A phenylalanine at the end of a helix, just ahead of a cysteine-bearing loop, marks the binding site explored here on the chemotaxis protein CheC from a Clostridia bacterium. The binder was a 73-residue design with three helices. Every structure and change in binding described here was computed, and none was measured.

Target sequence: MKISQMKYDILKEVFNIGVGKSASMLSEIVKKRVLLNVPHLELICYENGPVNPLPEAIWKGTLVVSSICFRDKLAGEANLIFPADKMRQFLNLCQGEGQECYLYDLEFDDIDLDIIKEVGNIVLNSIVGELGNFLCLELNYSLPQVKLLSRQEIMANRQNQDYLYRLVLYITFVISDTEINGAIIMDLTLNSLNEIINILDKMEVDLYE

Starting binder: SPAEQLVVIVRRVLRRYGVPDYAEIVARLESIARRFEEELEASDGSGDSDSRRAFLALMREAVRILKRMAREQ

In silico complex, binder last:
């Protein structure tokens, strides 16, 4: 399976719109600028071994992962990822408290988890929803979930598939004037990818002229 | 709106490929919309046809927006 450069360019612009909305919404929540890196979009074939866009040097230890799954005609999973040791700082910004470093406070209560779920839902829905809008496809979301996982545990889900190809969006961000970094990973199933390619093939034929 | 966003997407992509002219962008979008319309007429109203009808309506709205922008230039 191959995706032409123009198809990547179209999808990248779709995701740029969703990424921009996510950054704006997150910035309003934390009351600081959110600096996003250019999204990376890649077709990954898991036959060639595991692929993890999260560099090991940055994403050590326990990660807080807020997830939504979507299914039906557009199916996949979207994840908002923070290092657990930065999450207390992030939560303090969300609640309007001063920026104190609580490096030794890694316990999260039900209120903390609810905030993380809501932020993840807002941020991830902006990106996934923009793709759905572009394709004119209805989305059916799972309930949001929050899990504490290692980098390896996140990758293990991707290794258990009989198939093979996933379209992966990877974005990193930094909250301005802080040391808080995070990532967004979204991947789409092969069935979703085939639907997208059918639409993009039709567009591409006329765009090349 | 979704149509405004489609206009932004197509303009940015075609600018990268050396096509910044509104009239040419309109022509290409019209060709895509015609192709989708032809497929809908051939396929008869399946469940998948609802999303394709919505996409065609989106494309037509995007063309109207872009034509208005071209006149205002």
């Amino acid at each position: 399976m191959k995706i032409s450069q123009m198809k990547y360019d179209i999808l990248k612009e779709v995701f740029n719109i969703g990424v921009g909305k996510s950054a704006s919404m997150l910035s309003e929540i934390v009351k600081k600028r959110v600096l996003l890196n250019v999204p990376h979009l890649e077709l990954i074939c898991y036959e060639n071994g595991p692929v993890n866009p999260l560099p090991e040097a940055i994403w050590k230890g326990t990660l807080v992962v807020s997830s939504i799954c979507f299914r039906d005609k557009l199916a996949g999973e979207a994840n908002l990822i923070f290092p657990a040791d930065k999450m207390r700082q992030f939560l303090n910004l969300c609640q309007g408290e001063g920026q104190e470093c609580y490096l030794y406070d890694l316990e999260f209560d039900d209120i903390d988890l609810d905030i993380i779920k809501e932020v993840g839902n807002i941020v991830l829905n902006s990106i996934v929803g923009e793709l759905g809008n572009f394709l004119c496809l209805e989305l059916n979301y799972s309930l949001p979930q929050v899990k504490l996982l290692s980098r390896q545990e996140i990758m293990a889900n991707r290794q258990n598939q009989d198939y093979l190809y996933r379209l992966v969006l990877y974005i990193t961000f930094v909250i301005s004037d802080t040391e808080i970094n995070g990532a967004i990973i979204m991947d789409l199933t092969l069935n979703s990818l085939n639907e997208i390619i059918n639409i993009l093939d039709k567009m591409e034929v006329d765009l090349y002229e | 709106s979704p149509a405004e966003q489609l206009v932004v997407i197509v303009r940015r992509v075609l600018r990268r490929y050396g096509v910044p002219d509104y009239a040419e962008i309109v022509a290409r979008l019209e060709s895509i919309a015609r192709r989708f319309e032809e497929e809908l007429e051939a396929s008869d109203g399946s469940g998948d046809s609802d999303s394709r009808r919505a996409f065609l309506a989106l494309m037509r709205e995007a063309v109207r927006i872009l034509k208005r922008m071209a006149r205002e230039q």

The binder's first helix lay along the target's Asp9, Glu13, Ile17 and Phe134. Its second faced target Lys202, Asp206 and Leu207, and its third reached Cys136. Each variant was made from the best design so far, the incumbent, and compared with it.

F55N caused a large decrease in predicted affinity, and the starting design stayed. In the binder's third helix, Phe55 had packed against the target's Phe134, Cys136, Ile199 and Met203. The asparagine variant could not be docked with confidence, so its contacts were unknown. A small polar amide was probably a poor substitute for an aromatic ring on so greasy a patch.

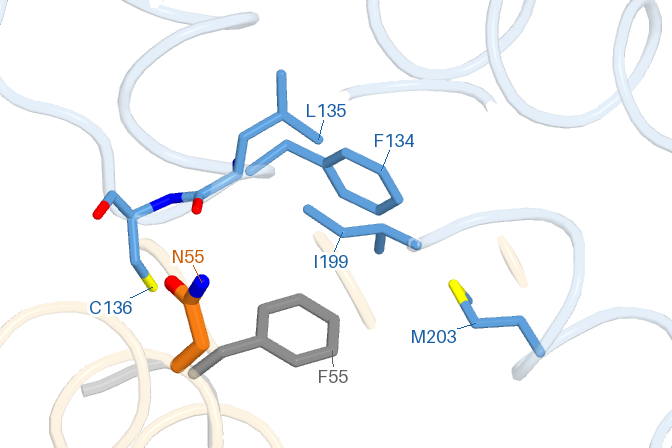
F55N overlaid on the earlier pose near Phe134, Cys136, Ile199 and Met203, with the old side chain gray, the new one orange and target residues blue. These views use one predicted model apiece and draw its polar contacts as dashes; some don't hold up in repeat predictions, and the text doesn't count them.

With I32V, predicted affinity increased sharply, and this variant became the incumbent. Valine, in the second helix, kept isoleucine's packing against the target's Met203, Asp206 and Leu207, though a backbone hydrogen bond to Asp206 disappeared. Elsewhere, binder Val13 gained target Met6 and Asp9, and binder Arg35 reached target Val205. Trimming one carbon may have let the helices settle closer to the target.

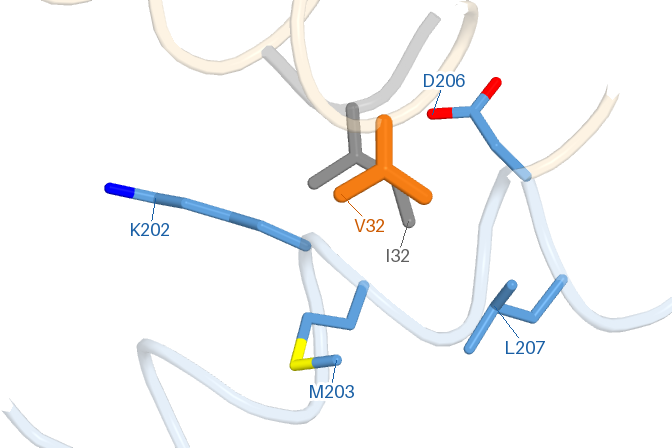
I32V beside the target's Met203, Asp206 and Leu207.

L6K/R12K/L14I brought a steep decrease in predicted affinity and was discarded. These first-helix edits left no reliable pose. Before them, binder Leu6 had touched target Phe134, Leu14 had touched Leu207, and Arg12 had formed a salt bridge with Glu13. Putting a charge in place of a hydrophobic contact was a plausible cost, but the edits could not be separated.

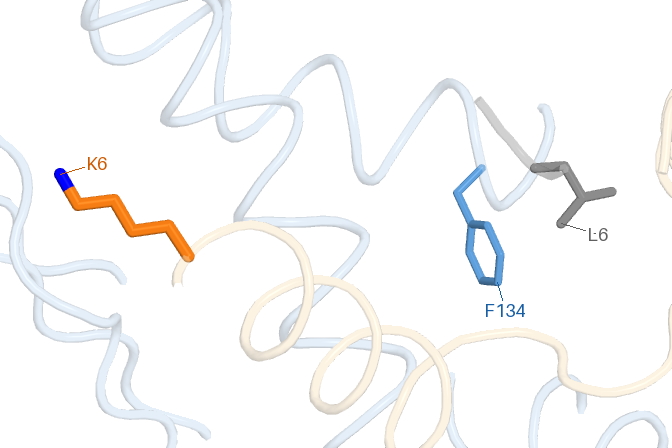
L6K overlaid on the earlier pose, next to target Phe134.

Q5D/L6M/S31K gave a clear increase in predicted affinity and took over as the incumbent. Binder Asp5 kept glutamine's contact with target Ile17 and added a salt bridge to Lys21, although it also sat near the like-charged Glu130. Binder Met6 stayed on Phe134 as leucine had, while Lys31 packed against Asp206 without serine's hydrogen bond. Binder Val8 also gained Ile17, and Phe55 lost Phe134. The salt bridge offered a tempting explanation, but no single edit could be credited.

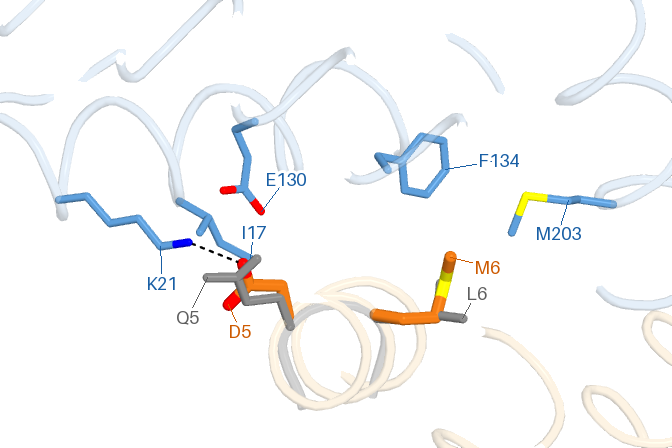
Q5D and L6M with the target's Ile17, Lys21, Glu130 and Phe134.

Predicted affinity was essentially unchanged by G47P, which was not kept. Gly47, in a binder loop, had only grazed target Lys73, and proline made no consistent contact. A stiffer residue this far to the edge apparently mattered little.

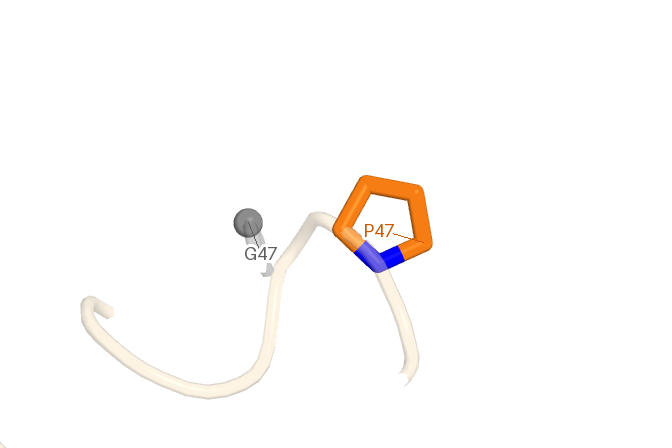
G47P, with no target residue near enough to be drawn.

R28L decreased predicted affinity, so the incumbent stood. From the second helix, binder Arg28 had hydrogen-bonded to the backbone of target Leu207 and Tyr208. Leucine still packed on Leu207, but its side chain could donate no hydrogen bonds. Backbone carbonyls at the end of a helix often lack partners, which probably explained the value of arginine here. Other contacts shifted too, with binder Tyr17 losing target Tyr208.

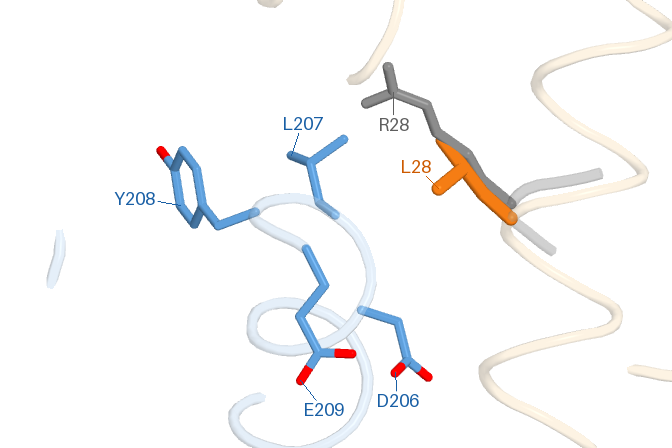
R28L beside the target's Leu207 and Tyr208.

For R28M/L29F/F55W, the decrease in predicted affinity was large, and the edits were dropped. Binder Met28 touched target Leu207 but again lost the backbone hydrogen bonds. Phe29 packed on Leu207, which leucine had only brushed. Trp55 kept target Cys136, Ile199 and Met203 but lost Leu135, and several first-helix contacts vanished. The bulkier rings may have displaced the binder, compounding the loss of arginine.

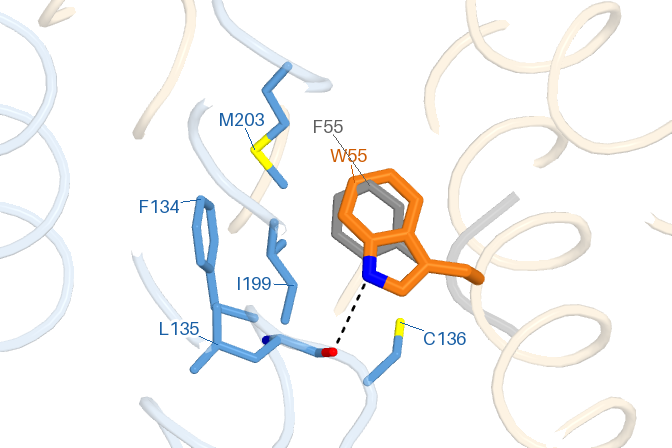
F55W among the target's Phe134, Leu135, Cys136, Ile199 and Met203.

E39W left predicted affinity about where it was and was not adopted. Binder Glu39, in the second helix, had both packed on target Lys202 and formed a salt bridge with it. Tryptophan kept only the packing. Either the ion pair was worth little, or a ring lying along the lysine made up for it.

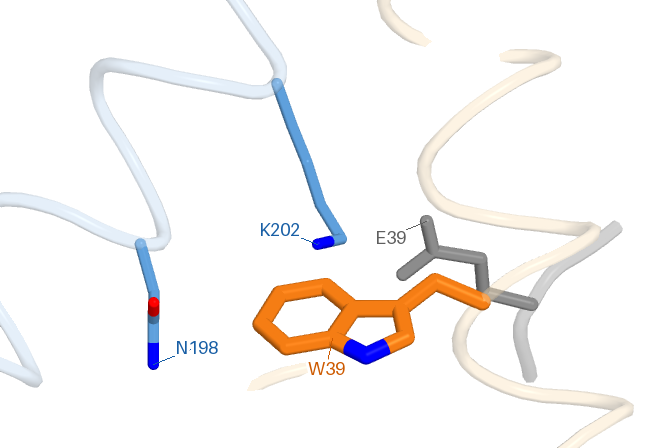
E39W near the target's Asn198 and Lys202.

I9V/V13H/K31Q decreased predicted affinity heavily and was set aside. In the incumbent, binder Ile9 lay against target Glu13, Val14, Ile17 and Phe134, Val13 against Met6, Asp9 and Ile10, and Lys31 against Asp206. The variant's placement was too uncertain to show new contacts. Shortening one well-surrounded side chain and making another larger and polar could have spoiled the first helix's fit.

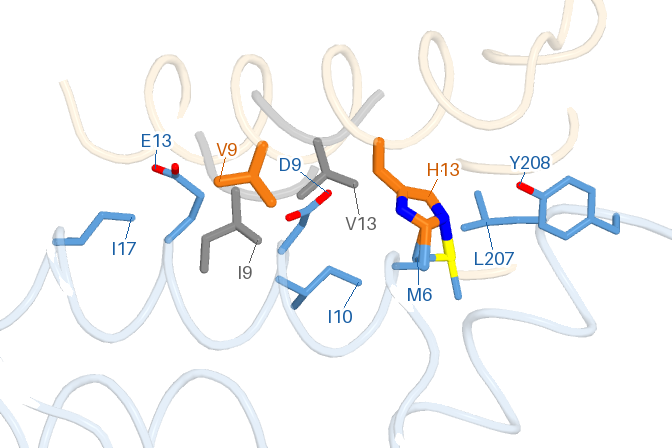
I9V and V13H with the target's Met6, Asp9, Ile10, Glu13 and Ile17.

V8T/F36I/R52L made no real difference to predicted affinity, and the incumbent remained. Binder Thr8 touched target Ile17 just as the similarly shaped valine had. Ile36 kept target Lys202 but lost phenylalanine's contact with Ile199. Leu52 packed on Lys202 and removed the positive charge that arginine had held near it, while binder Arg35 and Glu39 stopped packing there. Small gains and losses may have cancelled.

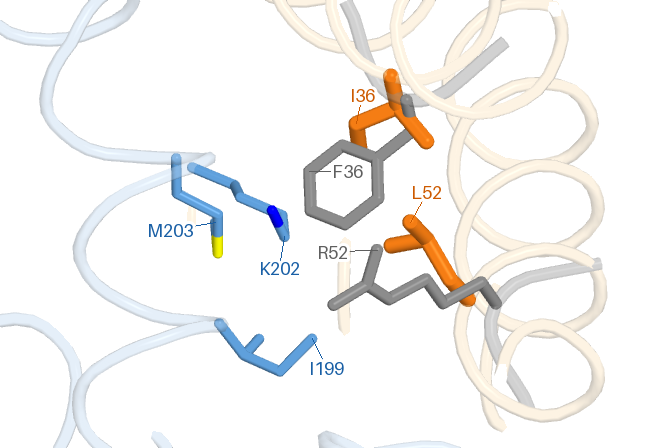
R52L and F36I around the target's Ile199, Lys202 and Met203.

After M6V, predicted affinity held steady, and methionine was retained. Valine at binder position 6 touched target Phe134, as methionine and leucine had. The position seemed to accept hydrophobic side chains of different lengths.

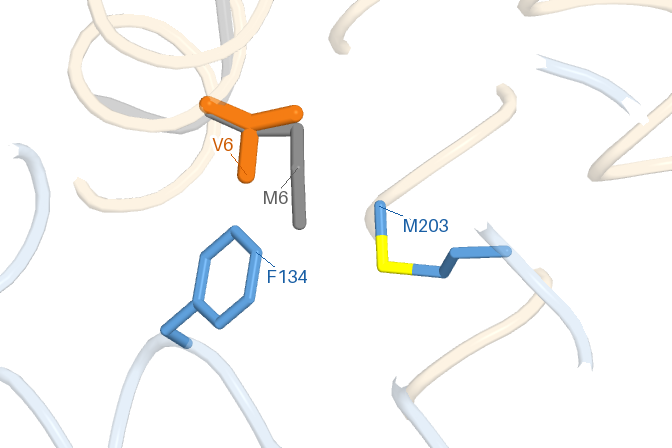
M6V next to the target's Phe134 and Met203.

A large decrease in predicted affinity followed V13A/V32W/R52Y, which was rejected. Binder Ala13 kept target Ile10 but no longer reached Met6 or Asp9. Trp32 gained target Met6 and a hydrogen bond to the backbone of Met203, but lost Leu207. Tyr52 packed on Ile199 in place of arginine's close approach to Lys202. Since valine had outperformed isoleucine at position 32, crowding by tryptophan was a reasonable suspect, though the smaller Ala13 could also have contributed.

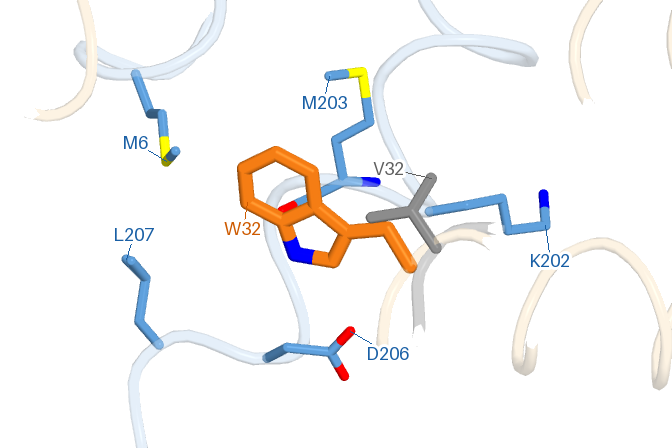
V32W among the target's Met6, Met203, Asp206 and Leu207.

L58N had no appreciable effect on predicted affinity and was not carried forward. In the third helix, binder Leu58 had packed on target Cys136, whereas asparagine only skimmed Cys136 and Asn133. Binder Phe55 regained Phe134. The same amide that had been costly at position 55 was tolerated one turn away, suggesting that position 58 lay on the rim.

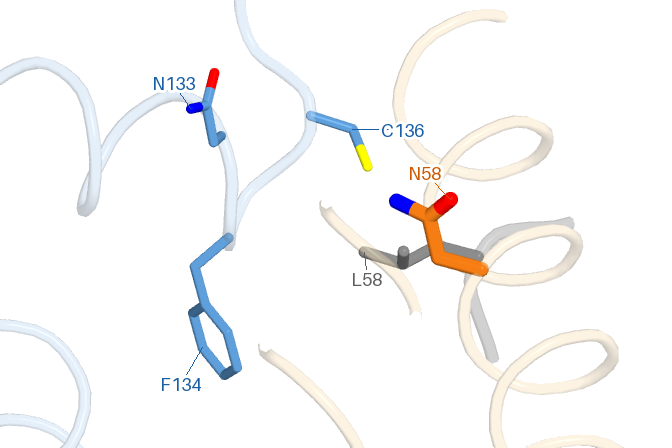
L58N near the target's Asn133, Phe134 and Cys136.

With I9L/R28Q/F36Q, predicted affinity decreased sharply, leaving the incumbent in place. No trustworthy pose emerged. The edits reshaped binder Ile9 beside target Val14, Ile17 and Phe134, removed the arginine that bonded to the target backbone, and put a polar group where Phe36 had met Ile199 and Lys202. Losing Arg28 probably contributed, given R28L, but the share of each edit was unknown.

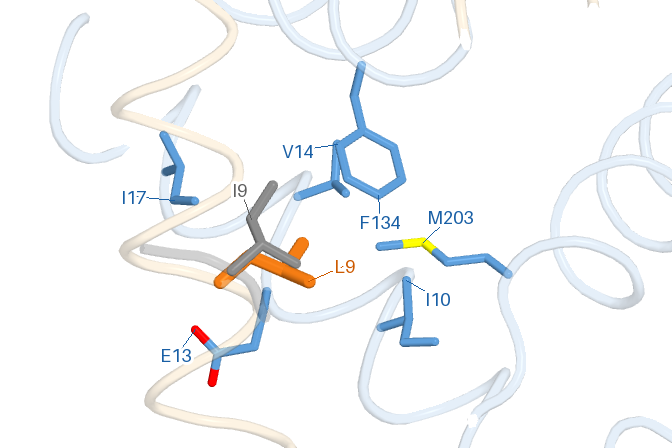
I9L with the target's Glu13, Val14, Ile17 and Phe134.

A54V was neutral for predicted affinity and was passed over. Both alanine and valine at this third-helix position packed on target Cys136. There appeared to be room for two more carbons, but they found no new partner.

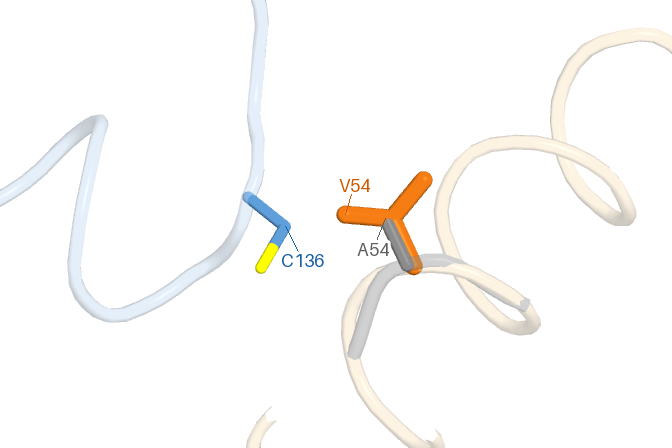
A54V beside target Cys136.

D5N neither increased nor decreased predicted affinity noticeably, so aspartate stayed. Binder Asn5 kept target Ile17 and gave up the salt bridge to Lys21, but replaced the like-charge encounter with Glu130 by a hydrogen bond. Binder Val8 lost Ile17. The trade seemed even, which showed that the salt bridge was dispensable in the model.

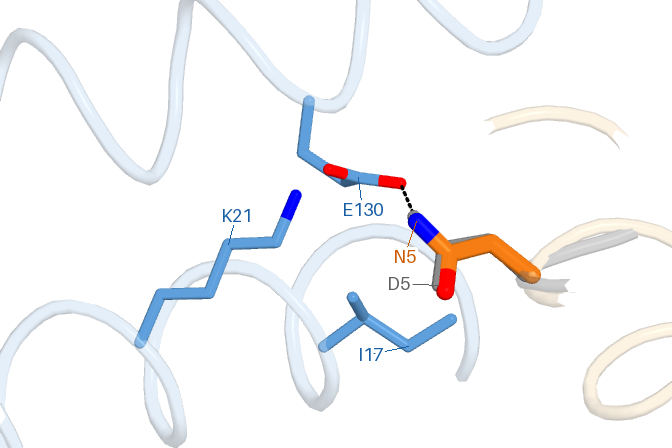
D5N with the target's Ile17, Lys21 and Glu130.

Predicted affinity stayed level with R16Q/F36L/R52K, and the incumbent was kept. Binder Gln16 exchanged arginine's salt bridge to target Asp9 for a hydrogen bond to Glu13. Leu36 lost steady contact with the target, and Lys52 left a positive charge near Lys202. Binder Met6 and Val10 picked up target Met203 and Leu207, respectively, while Ile9 lost Phe134. This repacking may have offset the losses.

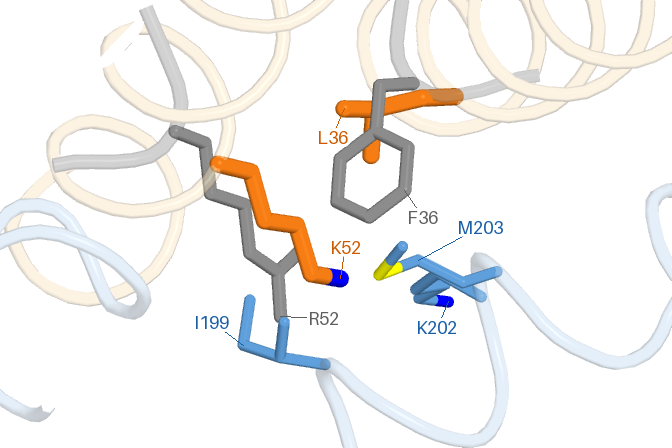
R52K and F36L near the target's Ile199, Lys202 and Met203.

The best design overall carried Q5D/L6M/S31K/I32V. Its modelled interface was confident, and its predicted affinity was far higher than that of the starting design.

Final binder: SPAEDMVVIVRRVLRRYGVPDYAEIVARLEKVARRFEEELEASDGSGDSDSRRAFLALMREAVRILKRMAREQ

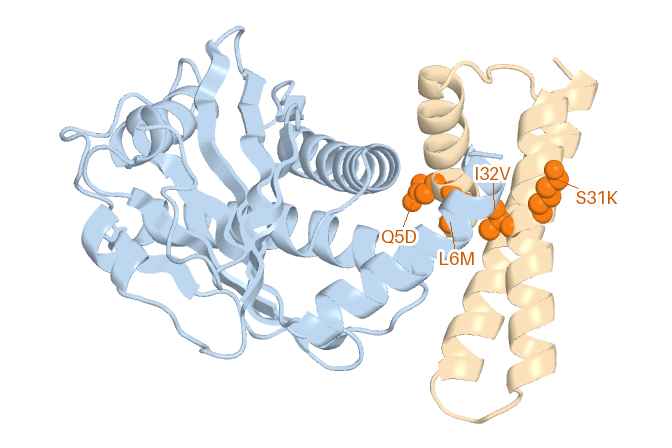
The final complex, with the target pale blue, the binder pale orange and the side chains that differ from the start shown as orange spheres.

For this target, the predictions favored well-fitted hydrophobic side chains backed by hydrogen bonds to the target backbone. Single edits supported three binder positions: phenylalanine at 55 on the patch around target Cys136, Ile199 and Met203, a compact valine at 32 against Met203 and Leu207, and arginine at 28 bonding to Leu207 and Tyr208. Binder Ile9 and Val13 also looked worth preserving, although they were only changed alongside other residues. Position 6 suited methionine or valine against target Phe134, and position 5 suited aspartate or asparagine between Lys21 and Glu130.

The models were more forgiving at binder positions 8, 16, 36, 39, 47, 52, 54 and 58, where some substitutions left predicted affinity unchanged even when a salt bridge was lost. They disfavored a small polar residue at 55, the loss of arginine at 28 and, less certainly, tryptophan at 32 or 55 and charged or polar residues in place of the hydrophobic ones at 6 and 13.